Side-Chain Replacements in a Minibinder Against a Phage Tail Protein

The target is a phage tail protein from Nitrosomonadales, possibly a single domain of it.

Target sequence: MLTDLVLARITSQVSGLGSTGIAANLAAIKRGTTKFPAVFVVPKNRRGTGNRYMTGVVAQKREVRIQIVMAVRNISGVTGSKAITDIEQLYDLIDGALFGYCPSADHDPMMLESGQMIELRDGECWWVDEYVTAFDRRV

Starting binder sequence: MSERKKLRLKLLEAALKRLENEKDTEIIKFIVSVAFNVIRYILRAKKKGEPIDFEALRKEAEEKYVGKLSEEQAKRFKKILADMLEAFKEVLS

Backbone model:
């Protein structure tokens, strides 16, 4: 599965991670997070754009989107600034692992689509980046 | 080597300075979200030698977040956003 390939890439390229895994939602991630920094892979969606040829061949490009949920905890510093700095460093390491990486021979290089902070509280910072890849399907 | 990291840190420090007195957690969350995405964009645009359209960045950020804020919050968000983007321009000049 794509999520397994992406998680394996992350854990092979980024050292010092605490809790990691594949999860369906934020509640499951929070239950599974026992060590920081934490990184979880969450499937998001698939989208097809397709062509039909006069020969009856169907070809479709399938975009696949996943979320990389990241969490750090750092209670030092005023107003959570250390956790913000720590999460920036983490997402930069994730970018280095994933941006331009092909999860398989059939997948396009992964690209970052967007990111956003989910939560900043009590020295914890939760951030999500959404990545997209694609592959061709033909019958 | 460390030149890209130095630029990233300068941009991040500029953003955090604009938040140093802000206590509204929604404003902080949205400004940090904008800052991280804009910094990524700046670093990629600079690597490619492409110009940076700060007015477009400001408009896009306002479109994304202003509707999620009260009128009072939105006013503060817009002020901090503008000041942050000006600080980024100064770092890049």

All structures and binding outcomes described here are computed predictions, not measurements.

Round 1. The binder receives Leu16→Phe in its first helix and Ser33→Thr in its second. Honestly, the double mutant looks like an improvement in predicted binding. Phe16 rests against the target's Ile84, as leucine did. Thr33 keeps serine's contact with target Gln116 and its hydrogen bond to the Met117 backbone, although contacts from binder position 33 to target Trp127 and from binder Phe36 to target Ile87 drop away. Extra nonpolar surface may help, but neither replacement can be credited separately. Both enter the parent sequence, the best design so far.

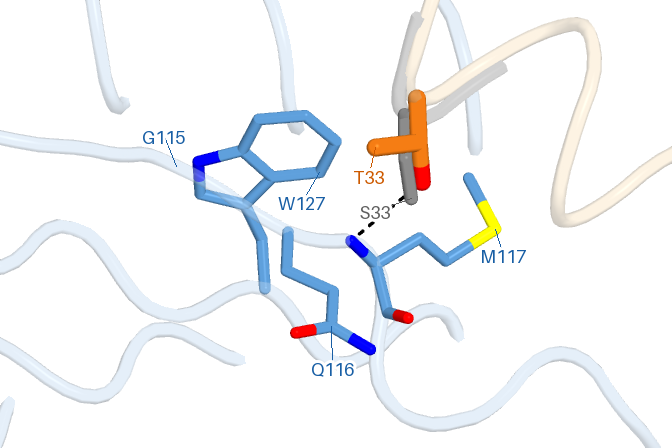
Ser33→Thr beside target Gln116, Met117 and Trp127, with the old side chain in gray, the new one in orange and target residues in blue. Here and below, any dashes link polar atoms that lie close in one sampled model; the discussion ignores those that don't recur across predictions.

Round 2. The replacements are Arg8→Asn in the first helix and Asn37→Glu in the second. The variant's predicted grip on the target is far looser than before. In the parent, Arg8 forms a salt bridge with target Glu88, and Asn37 hydrogen-bonds to the backbone of target Gly115. The variant cannot be placed reliably on the target, so its contacts are unknown. Either lost charge pairing or a disrupted hydrogen bond could be responsible, and the parent is kept.

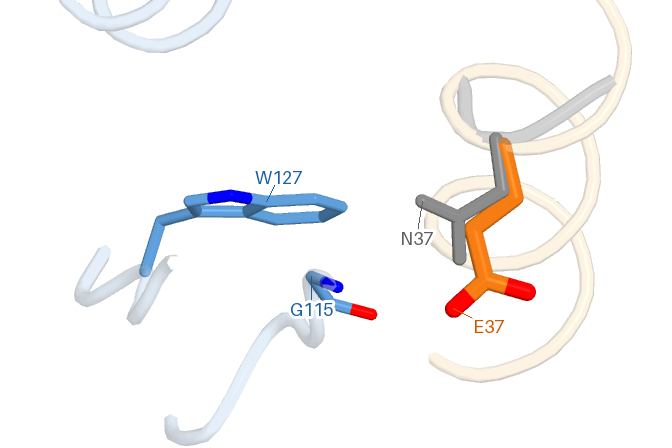
Asn37→Glu near target Gly115 and Trp127, with the variant laid onto the parent's pose.

Round 3. Arg8→Tyr is paired with Phe16→Met. Together they severely compromise predicted affinity, and no dependable complex emerges. Tyrosine lacks the positive charge that Arg8 offers target Glu88, while methionine puts a flexible chain in place of the ring against target Ile84. Their effects cannot be separated, and both are discarded.

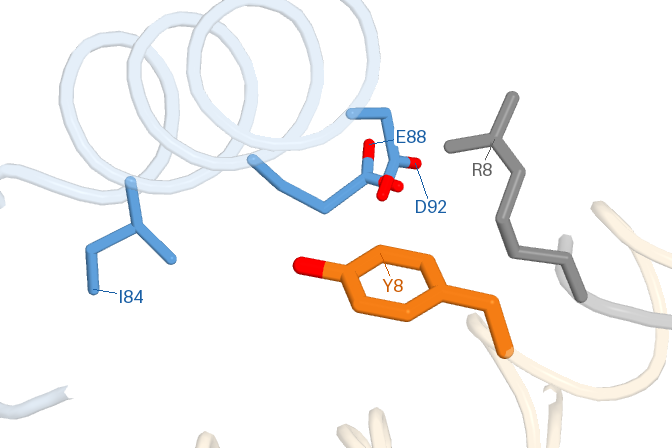
Arg8→Tyr with target Ile84, Glu88 and Asp92.

Round 4. Lys6→Glu reverses a charge in the binder's first helix. Modelled binding remains comparable to the parent's. Neither side chain touches the target consistently, which probably explains the tolerance. Elsewhere, binder Ile28 gains contact with target Leu120, and binder Arg8 stops packing against target Glu88, with no clear net effect. The parent keeps Lys6.

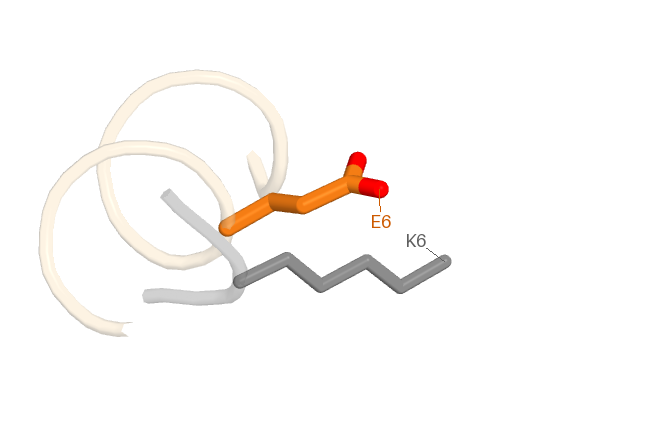
Lys6→Glu, with no target residue close enough to be drawn.

Round 5. Phe36→Lys alters the binder's second helix. The variant's predicted binding underperforms the parent's by a wide margin. Phe36 lies against Ile84, Glu88 and Tyr91 on a target helix and Trp127 on a target strand, bridging the two elements. With lysine, no convincing binding arrangement is found. A flat, nonpolar ring presumably suits this largely hydrophobic patch much better than a thin chain whose charge is costly to bury. Phe36 stays.

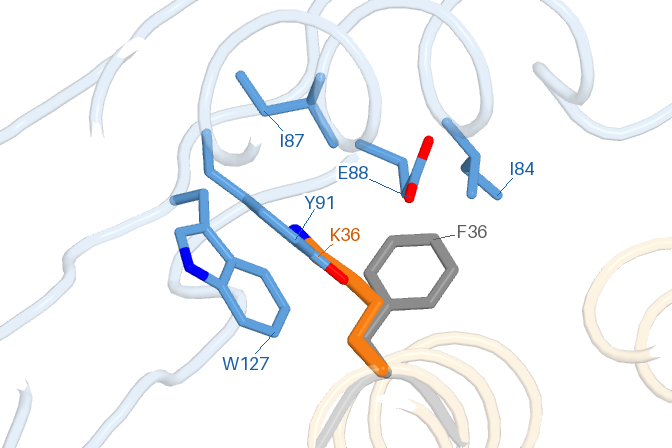
Phe36→Lys among target Ile84, Glu88, Tyr91 and Trp127, superimposed on the parent's pose.

Round 6. The binder takes Leu9→Lys in its first helix and Arg40→Ser in its second. Predicted recognition of the target is much poorer, and the variant's position is uncertain. Leu9 has no lasting target contact, whereas Arg40 lies along target Tyr91 and Leu112 and forms a salt bridge with Asp129. Serine has neither that reach nor that charge, making it the likelier cause, although Lys9 might disturb the binder's own fold. Neither is retained.

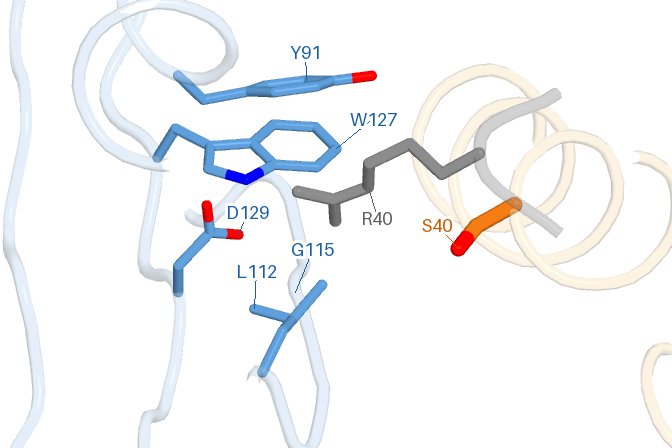
Arg40→Ser with target Tyr91, Leu112 and Asp129.

Round 7. Lys10→Arg in the first helix accompanies Arg44→Tyr in the second. This mutant looks like a step backward in the predictions. Position 10 makes no regular target contact with either residue. Arg44 pairs with target Asp95 and leans on Phe99 in a target loop, and Tyr44 maintains neither interaction. That loss plausibly explains the decline, though the pairing prevents firm attribution. The parent is unchanged.

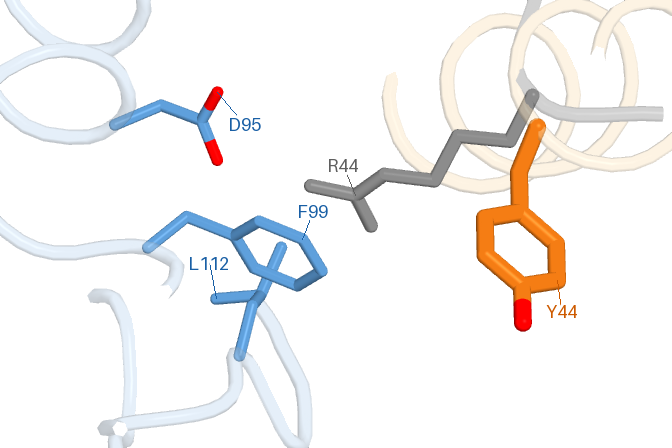
Arg44→Tyr near target Asp95 and Phe99.

Round 8. Arg8→Ala is made alone. The variant's computed grip is much looser than the parent's, with no trustworthy model of the complex. Alanine can neither reach nor pair with target Glu88. This round isolates position 8 and suggests that a long, positive side chain matters against this acidic face of the target helix. The same loss may underlie rounds 2 and 3. Arg8 stays.

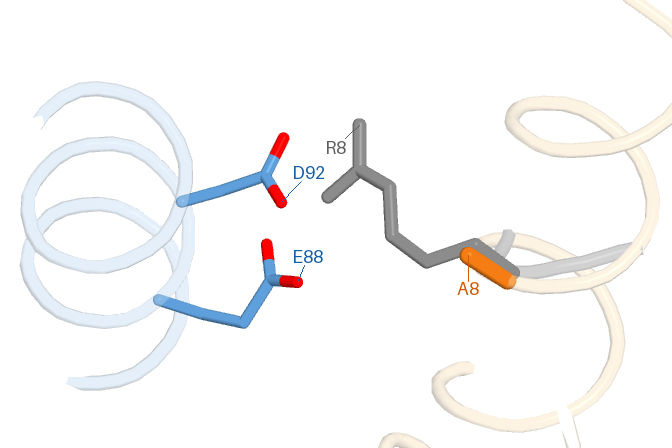
Arg8→Ala near target Glu88 and Asp92, overlaid on the parent's pose.

Round 9. Leu12→Phe in the first helix is combined with Phe36→Ala. The pair sharply reduces predicted affinity and leaves the binding geometry unresolved. In the parent, both residues touch target Glu88, and Phe36 also covers Ile84, Tyr91 and Trp127. Alanine probably leaves a hollow there, while the ring at position 12 may add crowding, although its own effect is unknown. Both are dropped.

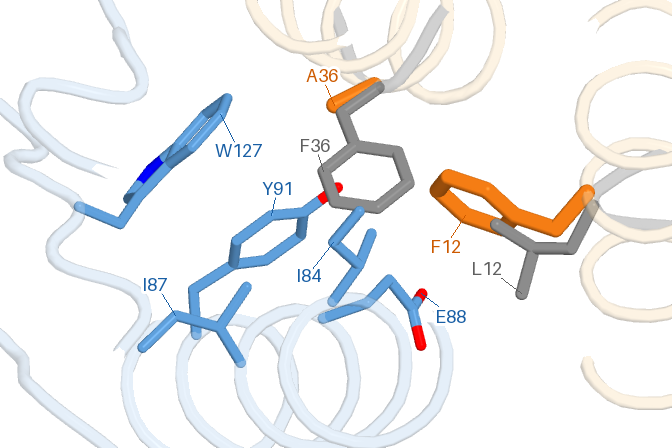
Phe36→Ala and Leu12→Phe with target Ile84, Glu88, Tyr91 and Trp127, shown in the parent's pose.

Round 10. The replacements are the neighbours Phe36→Leu and Asn37→Asp. Modelled binding deteriorates greatly, and the variant finds no well-defined place on the target. Leucine is hydrophobic but offers less surface than phenylalanine to target Tyr91 and Trp127. Aspartate resembles asparagine in shape but is charged and lacks its hydrogen-bond donor, which could matter at the backbone of target Gly115. Either may be responsible, and the parent stands.

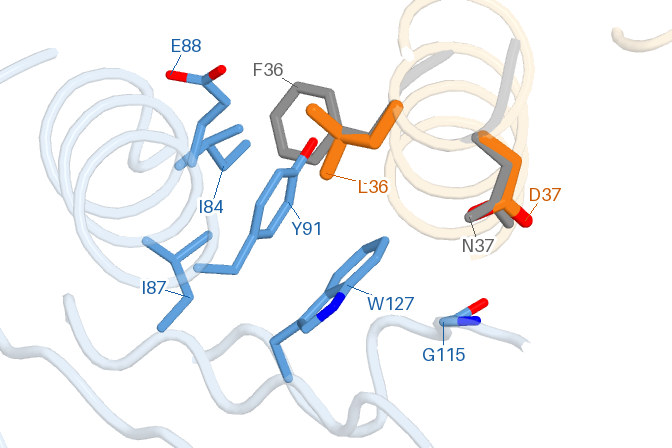
Phe36→Leu and Asn37→Asp near target Tyr91, Gly115 and Trp127, laid onto the parent's pose.

Round 11. Arg40→Leu is tested by itself. Predicted binding falls far short of the parent's, and no reliable complex is obtained. Leucine could in principle supply nonpolar contact to target Tyr91 and Leu112, but it cannot form the salt bridge with Asp129. Taken with the serine variant, this suggests that the site needs arginine's length and charged tip together. Arg40 is kept.

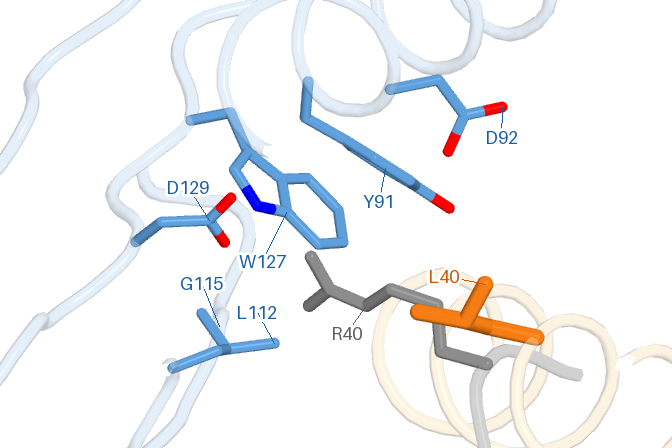
Arg40→Leu with target Tyr91, Leu112 and Asp129.

Round 12. Lys29→Met changes the binder's second helix. In this variant, predicted recognition of the target is better. Lysine touches only target Met117, whereas methionine extends along the strand over Met117, Ile118, Glu119 and Leu120. A flexible, uncharged chain probably settles more readily on this mostly hydrophobic stretch. Binder Arg8 no longer packs against target Glu88, but it makes salt bridges with both Glu88 and Asp92. Met29 joins the parent sequence.

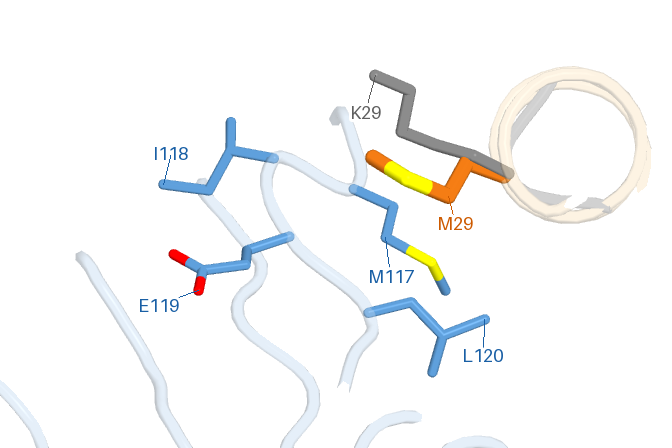
Lys29→Met alongside target Met117, Ile118, Glu119 and Leu120.

Round 13. The binder receives Arg8→Val and Arg40→Asn. The double mutant looks like a large step backward in predicted binding, with no credible placement on the target. Two short, neutral residues replace the arginines that pair with target Glu88 and Asp92 on one side and Asp129 on the other. The result agrees with the single replacements at both positions, and neither change is adopted.

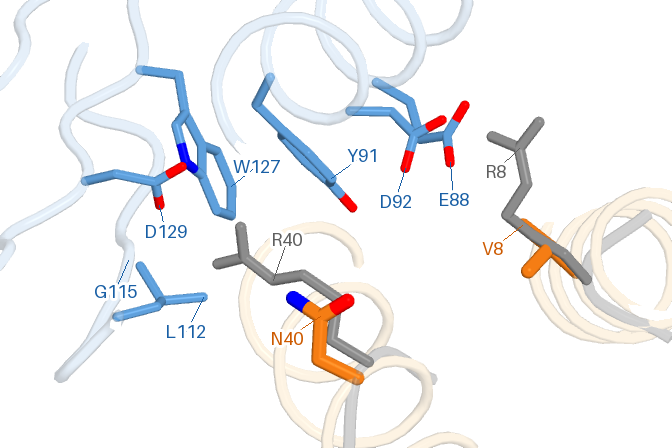
Arg40→Asn and Arg8→Val with target Glu88, Asp92 and Asp129, superimposed on the parent's pose.

Round 14. Met29→Pro is paired with Arg40→Met. The expected grip is far looser than before, and the variant's contacts cannot be assigned. Proline lacks methionine's reach along the target strand from Met117 to Leu120 and can distort a helix. Met40 retains much of arginine's length but offers no charge to target Asp129. Either could account for the decline, so the parent keeps both original residues.

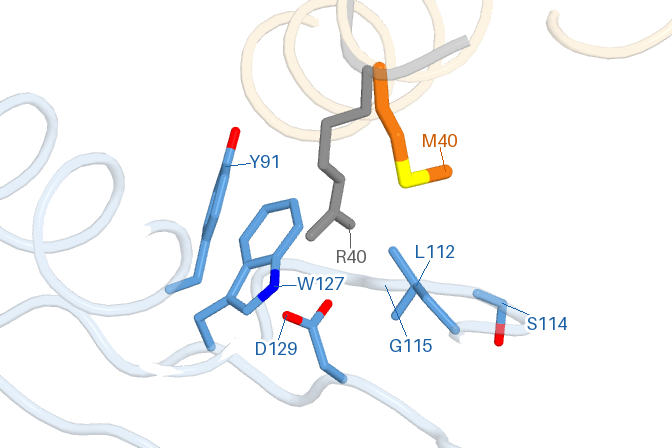
Arg40→Met near target Tyr91, Leu112 and Asp129, overlaid on the parent's pose.

Round 15. Leu12→Ile moves the branch point of a side chain in the first helix. The replacement spares predicted affinity, leaving it about the same. Both isomers rest against target Glu88, suggesting that this contact tolerates a modest change in shape. Binder Thr33 loses a contact with target Trp127 that is present in the current parent, at no evident cost. Leu12 remains.

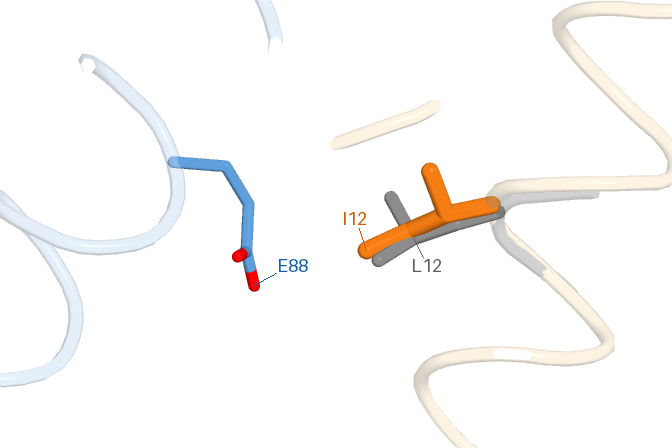
Leu12→Ile beside target Glu88.

Round 16. Thr33→Leu is made alone. Computed binding deteriorates sharply, and the complex is no longer well defined. Thr33 sits against target Gln116 and Trp127 and hydrogen-bonds to the backbone of Met117. Serine and threonine both provide a hydroxyl on a small side chain, whereas leucine has none and takes more room. A lost hydrogen bond, crowding or both are plausible causes. Thr33 stays.

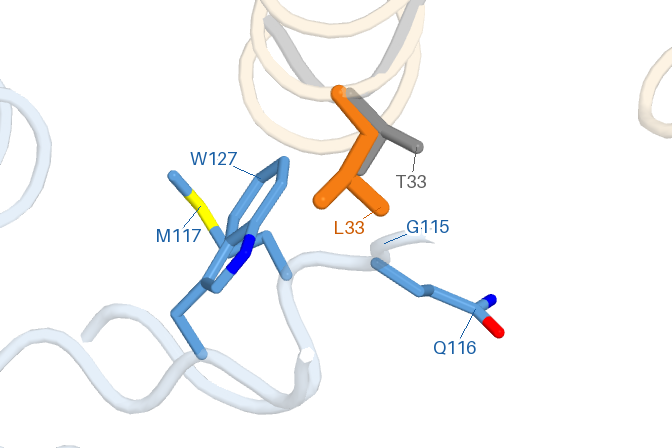
Thr33→Leu with target Gln116, Met117 and Trp127, shown in the parent's pose.

Round 17. Arg44→Ala shortens a side chain in the second helix. The variant's predicted binding underperforms the parent's. In this parent, Arg44 touches target Phe99 without a persistent salt bridge to Asp95, and alanine loses that contact. Binder Ile28 gains contact with target Leu120, but the balance is still unfavorable. Arg44 therefore seems helpful, though less critical than Arg8 or Arg40, and it is retained.

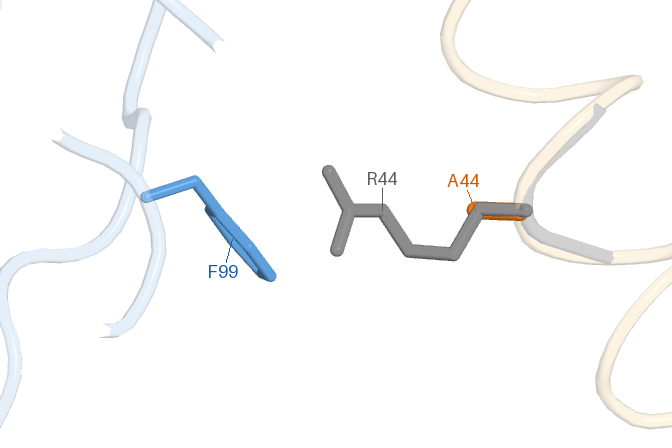
Arg44→Ala near target Phe99.

Round 18. Arg8→Leu is combined with Arg44→Met. Predicted recognition is much poorer, and the variant cannot be positioned with confidence. Leucine cannot reproduce the salt bridges to target Glu88 and Asp92, and whether methionine could preserve the contact with target Phe99 is unknown. The severity resembles that of every other Arg8 variant, which points toward position 8 without proving it. The parent is kept.

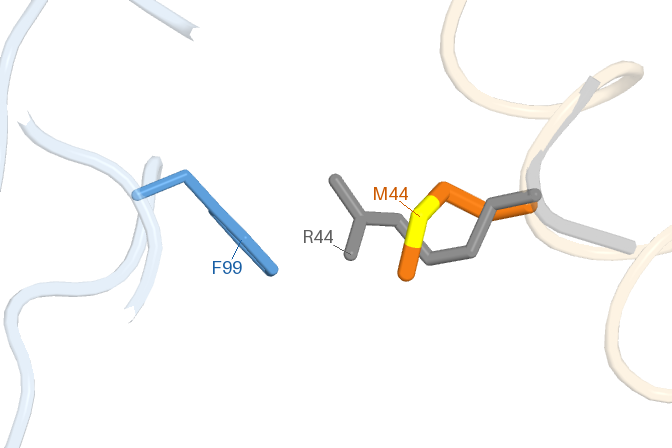
Arg44→Met near target Phe99, laid onto the parent's pose.

Round 19. Ile39→Lys introduces a charge into the second helix. Honestly, this mutant looks like an improvement in modelled binding. Isoleucine has no sustained target contact, whereas lysine lies against target Glu88, forms a salt bridge with it and hydrogen-bonds to Tyr91. Its length and charge appear to bring an unused position into the interface. Binder Thr33 and Tyr65, the latter in the third helix, also gain hydrogen bonds to target Gln116. Lys39 is carried forward.

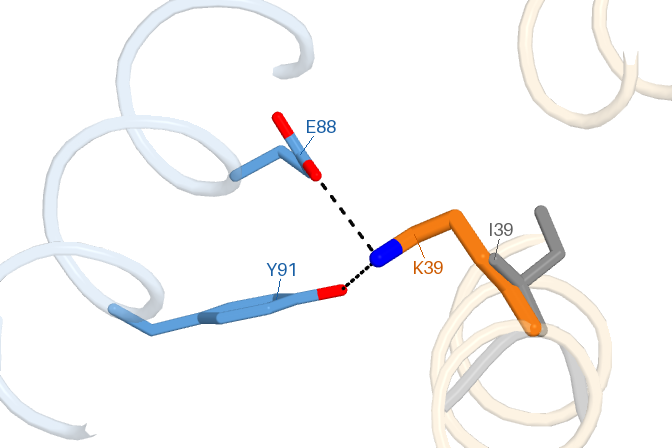
Ile39→Lys with target Glu88 and Tyr91.

The best design overall carries Leu16→Phe, Lys29→Met, Ser33→Thr and Ile39→Lys. It is predicted to bind far better than the starting design, and its interface is modelled with confidence.

Final binder sequence: MSERKKLRLKLLEAAFKRLENEKDTEIIMFIVTVAFNVKRYILRAKKKGEPIDFEALRKEAEEKYVGKLSEEQAKRFKKILADMLEAFKEVLS

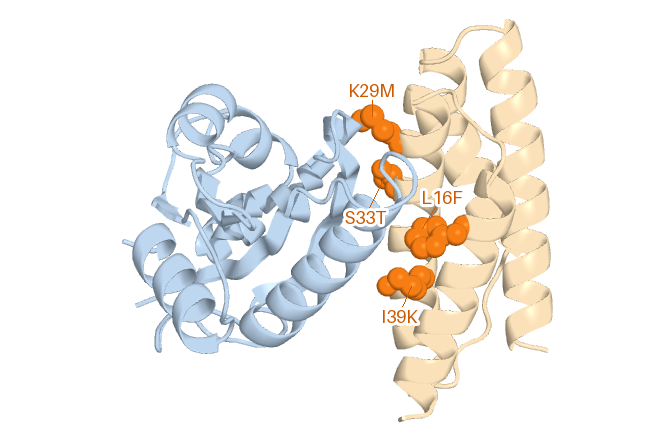
The final complex, with the target in pale blue, the binder in pale orange and the side chains that differ from the start as orange spheres.

Against this target, the predictions favor a hydrophobic centre bordered by long, positive side chains. Binder Phe36 spans target Ile84, Glu88, Tyr91 and Trp127, while Val32 and Phe16 add cover for Ile84. Flexible, nonpolar Met29 follows the target strand from Met117 to Leu120. Around these, binder Arg8 and Lys39 pair with target Glu88, Arg40 with Asp129, and Arg44, a smaller contributor, meets Asp95 and Phe99.

Along the target strand, the predictions favor a small hydroxyl-bearing residue at binder position 33 for the Met117 backbone. Asn37 is worth keeping for the Gly115 backbone, although its acidic replacements appear only alongside other changes. Binder position 12 accepts leucine or isoleucine, and position 6 tolerates a charge reversal. The changes to avoid, by these predictions, are neutral residues in place of the interface arginines, loss of the ring at position 36, and a bulky nonpolar side chain at position 33.